The target here is a pentapeptide repeat protein from Actinomycetes, a family known for folding into a regular, coiled β-helix. The sequence may be one domain of a longer protein.

Target: MDSSEARKTLGWTQGLSRSRLTFDGLELTSLAIGHQASLDRCSFIGTDLRQAVLDGMFFRLCNFRGANLRGSSLRYTRFGGCDLRDVDLRDADLTGANLGALNTGRADVGRTDLTGALLSGAFLRDITVLAVRGWRPERAEN

The binder is a nanobody, a single antibody domain that makes contact mainly through three loops, CDR1 to CDR3. Numbering runs straight along the chain shown, not by an antibody scheme.

Starting nanobody: DVQLQESGGGLVQAGGSLRLSCAASGSISSLDFVGWWRQAPGKEREFVARIFKDGVTNLADSVKGRFTISIDSAENTLALQMNRLKPEDTAVYYCFAGLDDYYWGQGTQVTVSS

Folding the sequences together gives this model.
């Protein structure tokens, strides 16, 4: 799937559930989604999502390792059980975002992992981080 | 689970106004966002309006300046005020909410006659 097809699949008007799709390494800067997309077990490894508007989206068990989310809008976005290792979240708006654990019935699955994430300048008001791995808020400033 | 029930739909002439309400089984103020989608015959469901817990709102371009979304926390209801209605606003209107999942109401019919 190229970036043009990916933008259509994730497009504003489709507010649908998608699962097991791969968007790795794609250029999706400034992507804006129509608020009702729920993505389950999708992959965004190394994806360029700078300045994307993903407010209110539900990401369950998604892989964002090394994704670039700098300056994105993630207000009230859920990242249940997501791999967010080494993501760039600098200057992102995470107001009201929920990164808390997803109950999967498996002890080793369902915890969101932020190890190595860059958080400088991120907006973290009202964020939920229960049981999140690698949470280091002291390095984030607004 | 959040249960949502719409009311206030009906038949109205073009240029008229209608107010939809949505009641929730739990506290609306505890939801991350609430809003409205609509579905016209033969078309896919489309976004109309949403209000987040912190009061920020989004409206579809096709309804900006005509529709207003609001929450009455005391009455525990979501409202959609629809002014200057057009025949193309004819649709089933669904209340929706986001919390731990997306929740949908049953829908209420709005018919705008020309």
């Amino acid at each position: 799937m190229d970036s043009s097809e990916a933008r259509k699949t994730l497009g504003w008007t489709q507010g649908l559930s998608r699962s097991r799709l791969t968007f790795d390494g794609l250029e999706l800067t400034s992507l804006a989604i129509g608020h009702q997309a729920s993505l389950d077990r999708c992959s965004f490894i190394g994806t360029d999502l700078r300045q994307a508007v993903l407010d209110g989206m539900f990401f369950r068990l998604c892989n964002f390792r090394g994704a670039n989310l700098r300056g994105s809008s993630l207000r009230y976005t859920r990242f249940g059980g997501c791999d967010l290792r080494d993501v760039d979240l600098r200057d992102a708006d995470l107001t009201g975002a929920n990164l808390g654990a997803l109950n999967t019935g498996r002890a080793d699955v369902g915890r969101t992992d932020l190890t190595g994430a860059l958080l400088s300048g991120a907006f973290l008001r009202d964020i939920t981080v229960l049981a999140v791995r690698g949470w280091r808020p002291e390095r984030a400033e607004n | 689970d959040v249960q949502l029930q719409e009311s206030g739909g009906g038949l109205v002439q073009a240029g008229g106004s209608l107010r939809l309400s949505c009641a929730a089984s739990g506290s609306i103020s505890s939801l991350d966002f609430v809003g409205w989608w609509r579905q016209a015959p033969g078309k896919e469901r489309e976004f109309v309006a949403r209000i987040f817990k912190d009061g920020v709102t989004n409206l579809a371009d096709s309804v900006k300046g005509r529709f207003t979304i609001s929450i009455d926390s005391a009455e525990n209801t979501l409202a959609l005020q629809m002014n200057r209605l057009k025949p193309e606003d004819t649709a089933v209107y669904y209340c929706f909410a986001g919390l731990d999942d997306y929740y949908w109401g049953q829908g209420t019919q709005v018919t705008v006659s020309s």

All structures here are computed models, and each call on whether a replacement helps, hurts or leaves binding alone is also a computed one, not a measurement.

In the starting model, CDR1 places D32 against the target's Y76, with a salt bridge to the target's R78, and F33 against G56. In CDR2, F52, K53 and D54 gather around Y76, and D54 also pairs with R75. In CDR3, F96 rests on Q36, D101 forms a salt bridge with R60, and Y102 covers Q36, A37 and F58. The framework joins in too: W37 sits on Q36 and F47 on H35. The target therefore offers a mixed surface, with aromatic rings (Y76, F58), arginines (R60, R75, R78) and a polar stretch around H35 and Q36.

Below, "the parent" is the best design so far, and each variant is compared with it.

### Variant 1: R50K + D100G

R50, in CDR2, lightly touches the target's H35, D55 and G56. D100, in CDR3, lies near F58, R60 and R78. According to the prediction, the R50K + D100G variant binds the target worse than the parent, which stays as it is. The model gives no reliable placement for either new side chain. Lysine keeps the positive charge while glycine removes a negative one near two arginines, which may be part of the cost, but the pair can't be separated here.

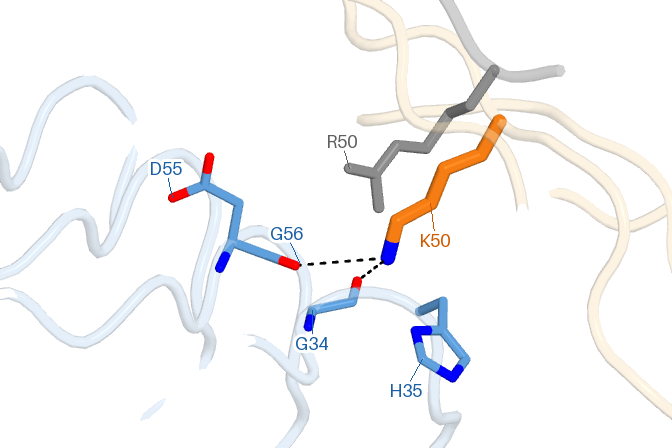
R50K beside the target's H35, D55 and G56, with the old side chain in gray, the new one in orange and the target's residues in blue. Each close-up shows one of several predicted models, with close polar atoms joined by dashes; some don't hold up in repeat predictions, and the text doesn't count them.

### Variant 2: R50D

This is the same CDR2 arginine, with the same light contacts to H35, D55 and G56, now replaced by an acid. Relative to the parent, R50D is predicted to bind worse, so the parent is kept. Again the model settles on no dependable pose. A likely reason is charge: the replacement puts a negative side chain near the target's own acidic D55.

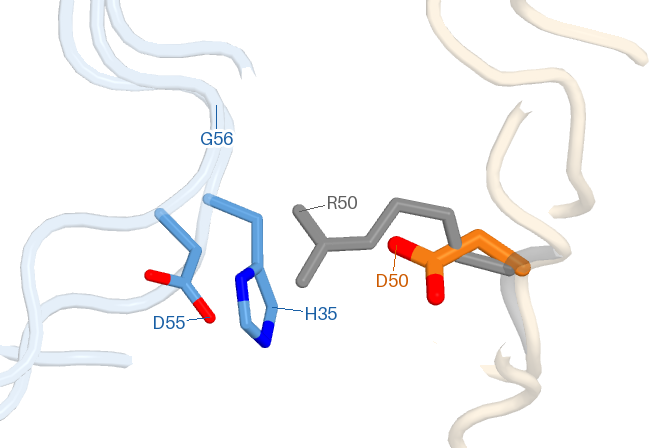
R50D laid onto the parent's pose, near the target's H35, D55 and G56.

### Variant 3: Y102L

Y102, in CDR3, lies over Q36, A37 and F58 on the target, and its side chain hydrogen-bonds to the backbone of A37 and G56. After Y102L, the predicted affinity for the target is higher, and this variant becomes the new parent. L102 keeps only the contact with F58 and gives up both hydrogen bonds. Elsewhere, the binder's framework closes in on the target's G15: W37 packs there, E44 hydrogen-bonds to its backbone, and R45 pairs with it backbone to backbone. Leucine is smaller and wholly nonpolar, which plausibly suits F58 and lets the framework settle closer.

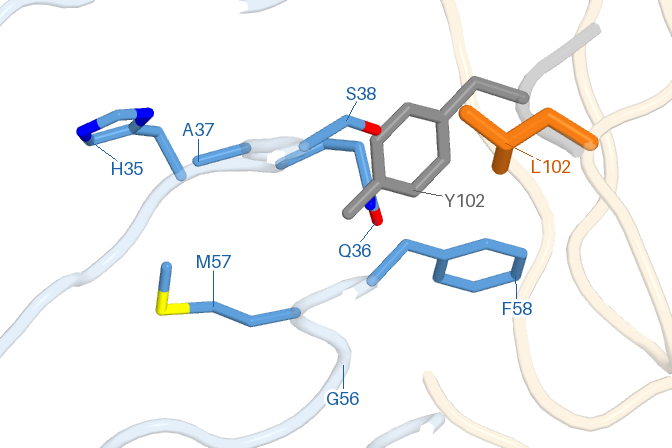
Y102L near the target's Q36, A37, G56 and F58.

### Variant 4: R50Q + L102A

In the new parent, R50 does more than before: it packs on the target's H35 and hydrogen-bonds to Q36 and to the backbone of D55. L102 packs on F58. Change: R50Q + L102A. Predicted effect on the binder's hold on the target: much looser. The parent stays. No confident arrangement comes back for either residue. Both replacements are shorter, and glutamine also lacks arginine's charge, so lost reach at both sites is a fair guess, with no way to divide the blame.

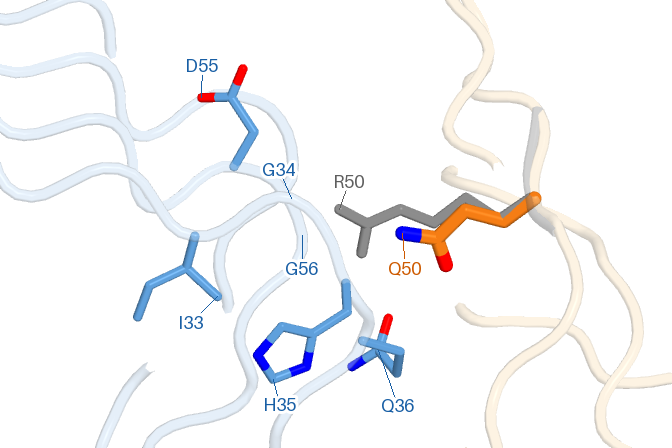
R50Q laid onto the parent's pose, near the target's H35, Q36, D55 and G56.

### Variant 5: D100L

D100, in CDR3, makes only light contact with the target's F58 and R78. According to the prediction, the D100L variant binds the target worse than the parent, so it is not carried forward. L100 still grazes F58 and R78 and now reaches N98. Meanwhile the binder's R50 loses its hydrogen bond to Q36, and N58 loses its packing on G34. The likely issue is charge, since an acid near R78 gives way to a neutral side chain.

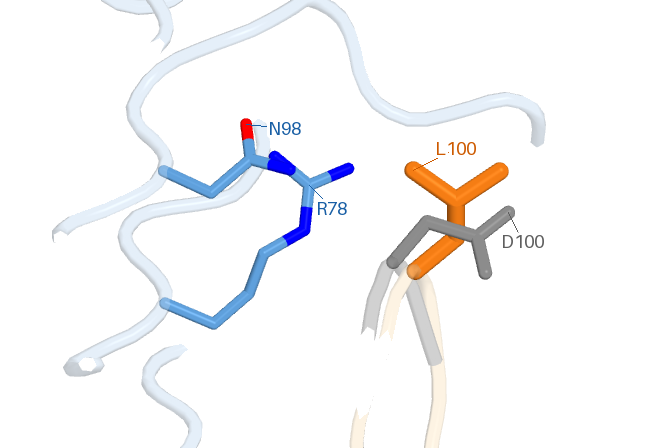
D100L near the target's R78 and N98.

### Variant 6: F52L

F52, in CDR2, packs on the target's D55, G56 and Y76. Relative to the parent, F52L is predicted to bind about the same, and the parent is kept. L52 holds on to Y76 only. Around it, contacts are traded: the binder's W37 and L102 now pack on A37 and R50 hydrogen-bonds to the backbone of G34, while R50 drops Q36, F33 drops Q36 and N58 drops G34. These gains and losses may roughly cancel, which would mean the aromatic ring isn't essential here.

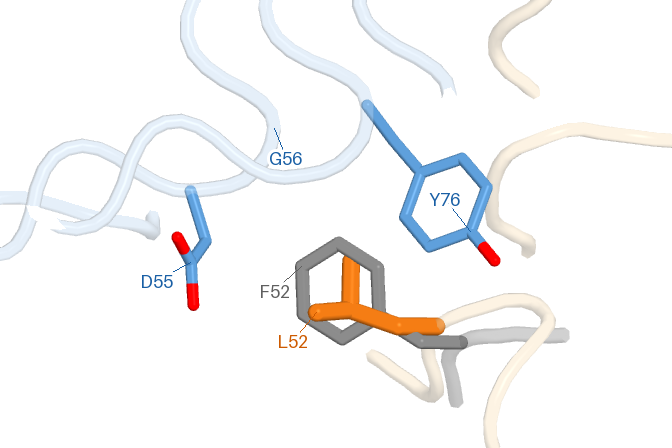
F52L near the target's D55, G56 and Y76.

### Variant 7: G98L + D101E

Both residues are in CDR3. G98 just brushes the target's F58, and D101 forms a salt bridge with R60. After G98L + D101E, the predicted affinity for the target is much lower, and the parent stays. Neither residue has a trustworthy position in the new model. Glutamate keeps the negative charge, so the bulk added at glycine is one suspect, though the pair was only tried together.

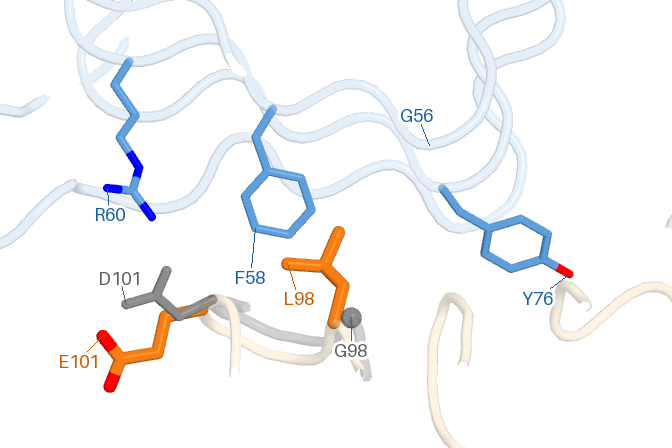
G98L and D101E laid onto the parent's pose, near the target's F58 and R60.

### Variant 8: L99I

L99, in CDR3, has a slight contact with the target's F58. Change: L99I. Predicted effect on the binder's hold on the target: looser. The parent is unchanged. I99 still touches F58 lightly and adds a light contact with R78, so the contacts don't explain the result. The two side chains are similarly greasy and differ mainly in shape.

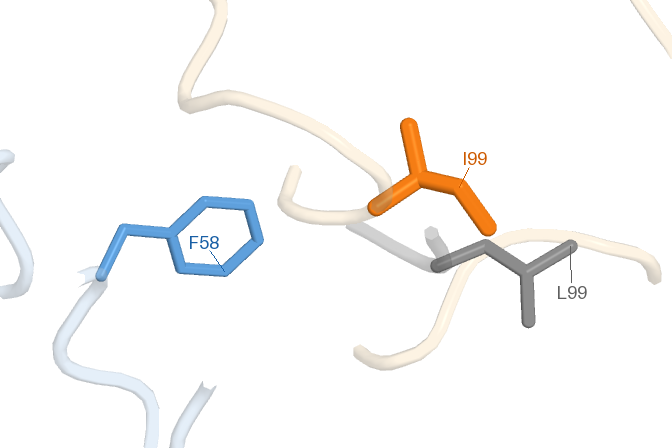
L99I beside the target's F58.

### Variant 9: D32N + F33L

These are neighbors in CDR1. D32 packs on the target's Y76 (its salt bridge to R78 in the starting model is absent from this parent), and F33 packs on Q36, G56 and F58. According to the prediction, the D32N + F33L variant binds the target better than the parent, and both replacements are carried forward. N32 still packs on Y76, while L33 keeps Q36 and G56 but lets go of F58. Nothing in these contacts accounts for the gain, and neither replacement can claim it alone.

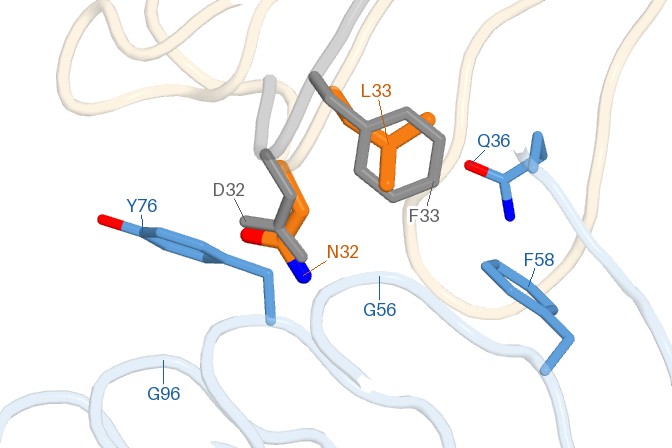
D32N and F33L near the target's Q36, G56, F58 and Y76.

### Variant 10: D101L + L102P

D101 now makes only slight contact with the target's F58, and its CDR3 neighbor L102 packs on that same ring. Relative to the parent, D101L + L102P is predicted to bind far worse, so the parent stays. The model can't place either residue with confidence. Proline stiffens a backbone and leucine discards an acid, and either could be responsible.

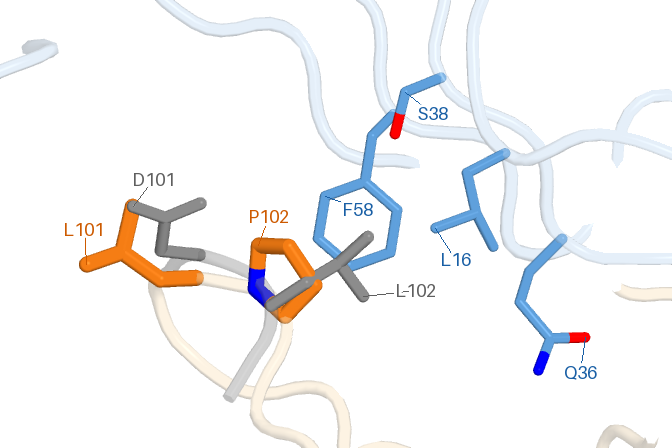
D101L and L102P near the target's L16, Q36 and F58.

### Variant 11: L102W

L102 packs on the target's F58, and here it becomes the largest side chain available. After L102W, the predicted affinity for the target is lower, and the parent is kept. W102 actually covers more of the target, packing on L16 and Q36 as well as F58, and the binder's D101 regains a salt bridge with R60. The contacts alone would suggest the opposite result. Perhaps the extra bulk carries a cost that they don't show.

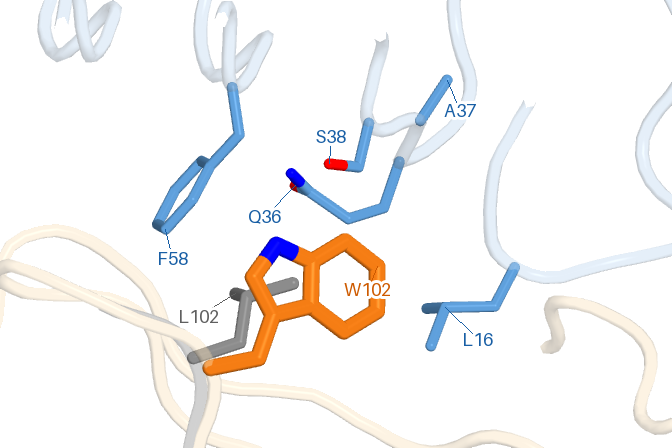
L102W near the target's L16, Q36 and F58.

### Variant 12: K53V + F96V

K53, in CDR2, packs on the target's Y76, and F96, in CDR3, packs on Q36. Change: K53V + F96V. Predicted effect on the binder's hold on the target: much looser. The parent stays. Neither valine gets a dependable pose. Valine is smaller than both residues it replaces, so lost packing at two separate sites is a reasonable inference, with the shares unknown.

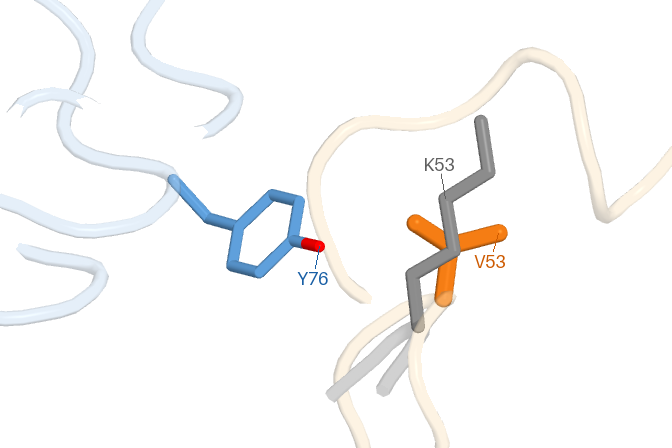
K53V beside the target's Y76.

### Variant 13: G98P

G98, in CDR3, only skims the target's F58. According to the prediction, the G98P variant binds the target far worse than the parent, which is retained. P98 packs more fully on F58, N32 gains a hydrogen bond to the backbone of G96, and W37 adds packing on H35 and A37. Against that, L33, F47 and R50 all lose their contacts with Q36. Glycine is the most flexible residue and proline the most rigid, so the loop may no longer take the shape that suits the rest of the interface.

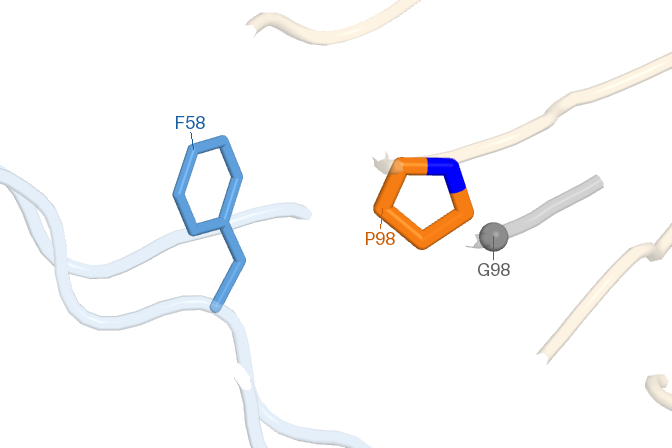
G98P beside the target's F58.

### Variant 14: F52L + V56T

F52L returns, now on a parent carrying N32 and L33, and joined by V56T, also in CDR2. F52 packs on the target's D55, G56 and Y76, while V56 has no steady contact. Relative to the parent, F52L + V56T is predicted to bind better, and this variant becomes the new parent. L52 packs on D55 alone, and T56 still makes no steady contact. F52L looked neutral by itself on the earlier parent, so the predicted gain could come from V56T, from the changed background or from the combination. The contacts don't decide it.

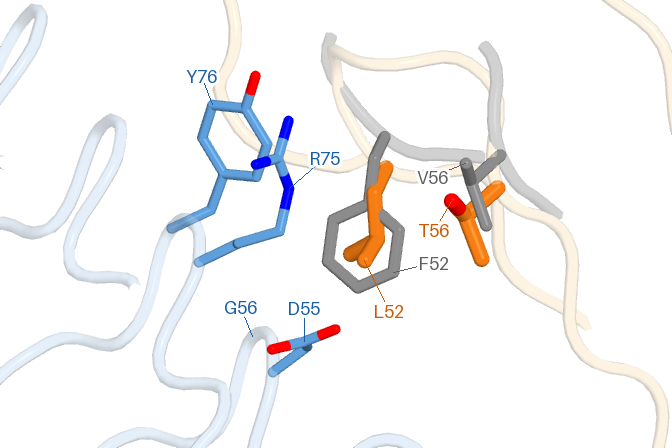
F52L and V56T near the target's D55, G56, R75 and Y76.

### Variant 15: N32Y + L102I

N32, in CDR1, packs on the target's Y76, and L102, in CDR3, packs on F58. After N32Y + L102I, the predicted affinity for the target is far lower, and the parent stays. Y32 still packs on Y76, adds N98 and hydrogen-bonds to T128, while I102 remains on F58. On paper nothing is lost at either site, so the contacts leave this result unexplained.

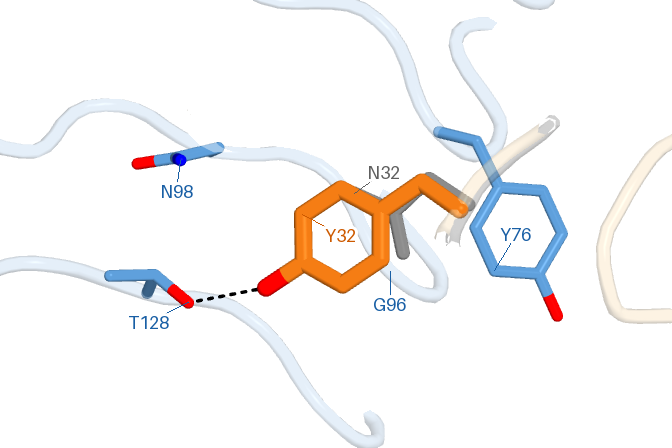
N32Y near the target's Y76, G96, N98 and T128.

### Variant 16: L33Q

L33, in CDR1, packs on the target's Q36 and G56. Change: L33Q. Predicted effect on the binder's hold on the target: much looser. The parent is kept. Q33 has no confident placement. Glutamine is close to leucine in size but polar, which suggests this spot needs a nonpolar side chain.

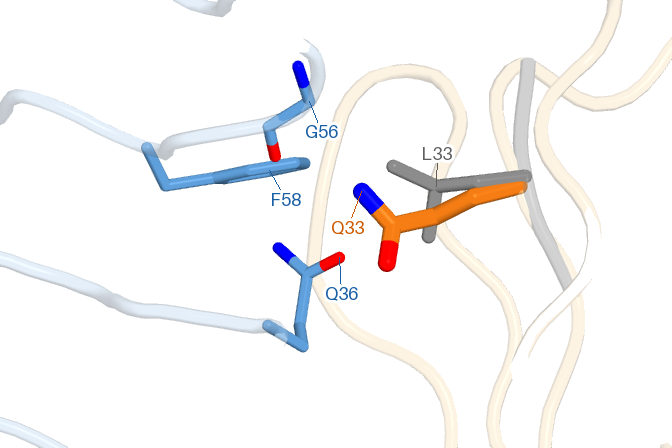
L33Q laid onto the parent's pose, near the target's Q36, G56 and F58.

### Where the design ends up

The best design overall is the F52L + V56T variant, which carries D32N, F33L, F52L, V56T and Y102L relative to the start. It is predicted to bind far better than the starting nanobody, and its modelled interface is confident.

Final nanobody: DVQLQESGGGLVQAGGSLRLSCAASGSISSLNLVGWWRQAPGKEREFVARILKDGTTNLADSVKGRFTISIDSAENTLALQMNRLKPEDTAVYYCFAGLDDLYWGQGTQVTVSS

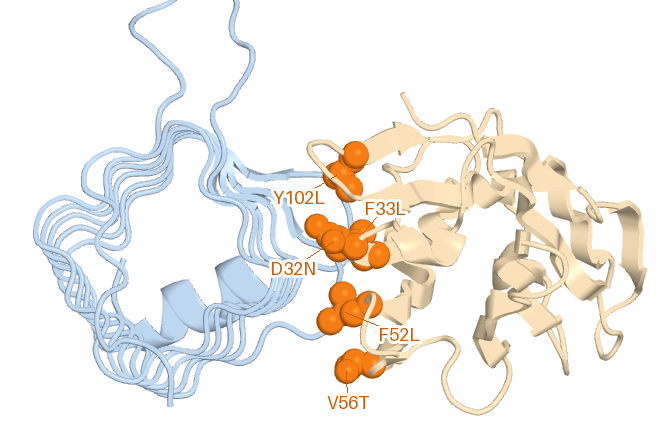
The whole final complex, with the target in pale blue, the binder in pale orange and the side chains that differ from the start as orange spheres.

### What this target wants from a binder

The predictions favor a nonpolar, mid-sized side chain at 102, facing the target's F58. Leucine does better than tyrosine or tryptophan there; alanine, proline and isoleucine appear only in poorer pairs, so the case against them is weaker. Position 33, against Q36 and G56, also favors a nonpolar residue: leucine is accepted and glutamine is strongly disfavored.

Arginine is the safest choice at 50, where it reaches Q36 and the backbone of D55. Aspartate fares worse alone, and lysine and glutamine fare worse in pairs. Around the target's arginines, keep the acids: D54 pairs with R75 in the final model, and replacing D100 near R78 is unfavorable. D101 is less certain, since it was only changed alongside a neighbor.

In CDR3, keep G98, as proline is strongly disfavored there and leucine also fares badly in a pair. Keep L99 as well. K53 on Y76 and F96 on Q36 look worth holding, though they were only tested together. Position 32 accepts asparagine against Y76, at least alongside L33, while position 52 tolerates leucine.

Finally, leave the framework free to approach: W37, E44, R45 and F47 line the target's stretch from T13 to L16 and on to Q36. More contact isn't a reliable guide by itself, as L102W and G98P both show.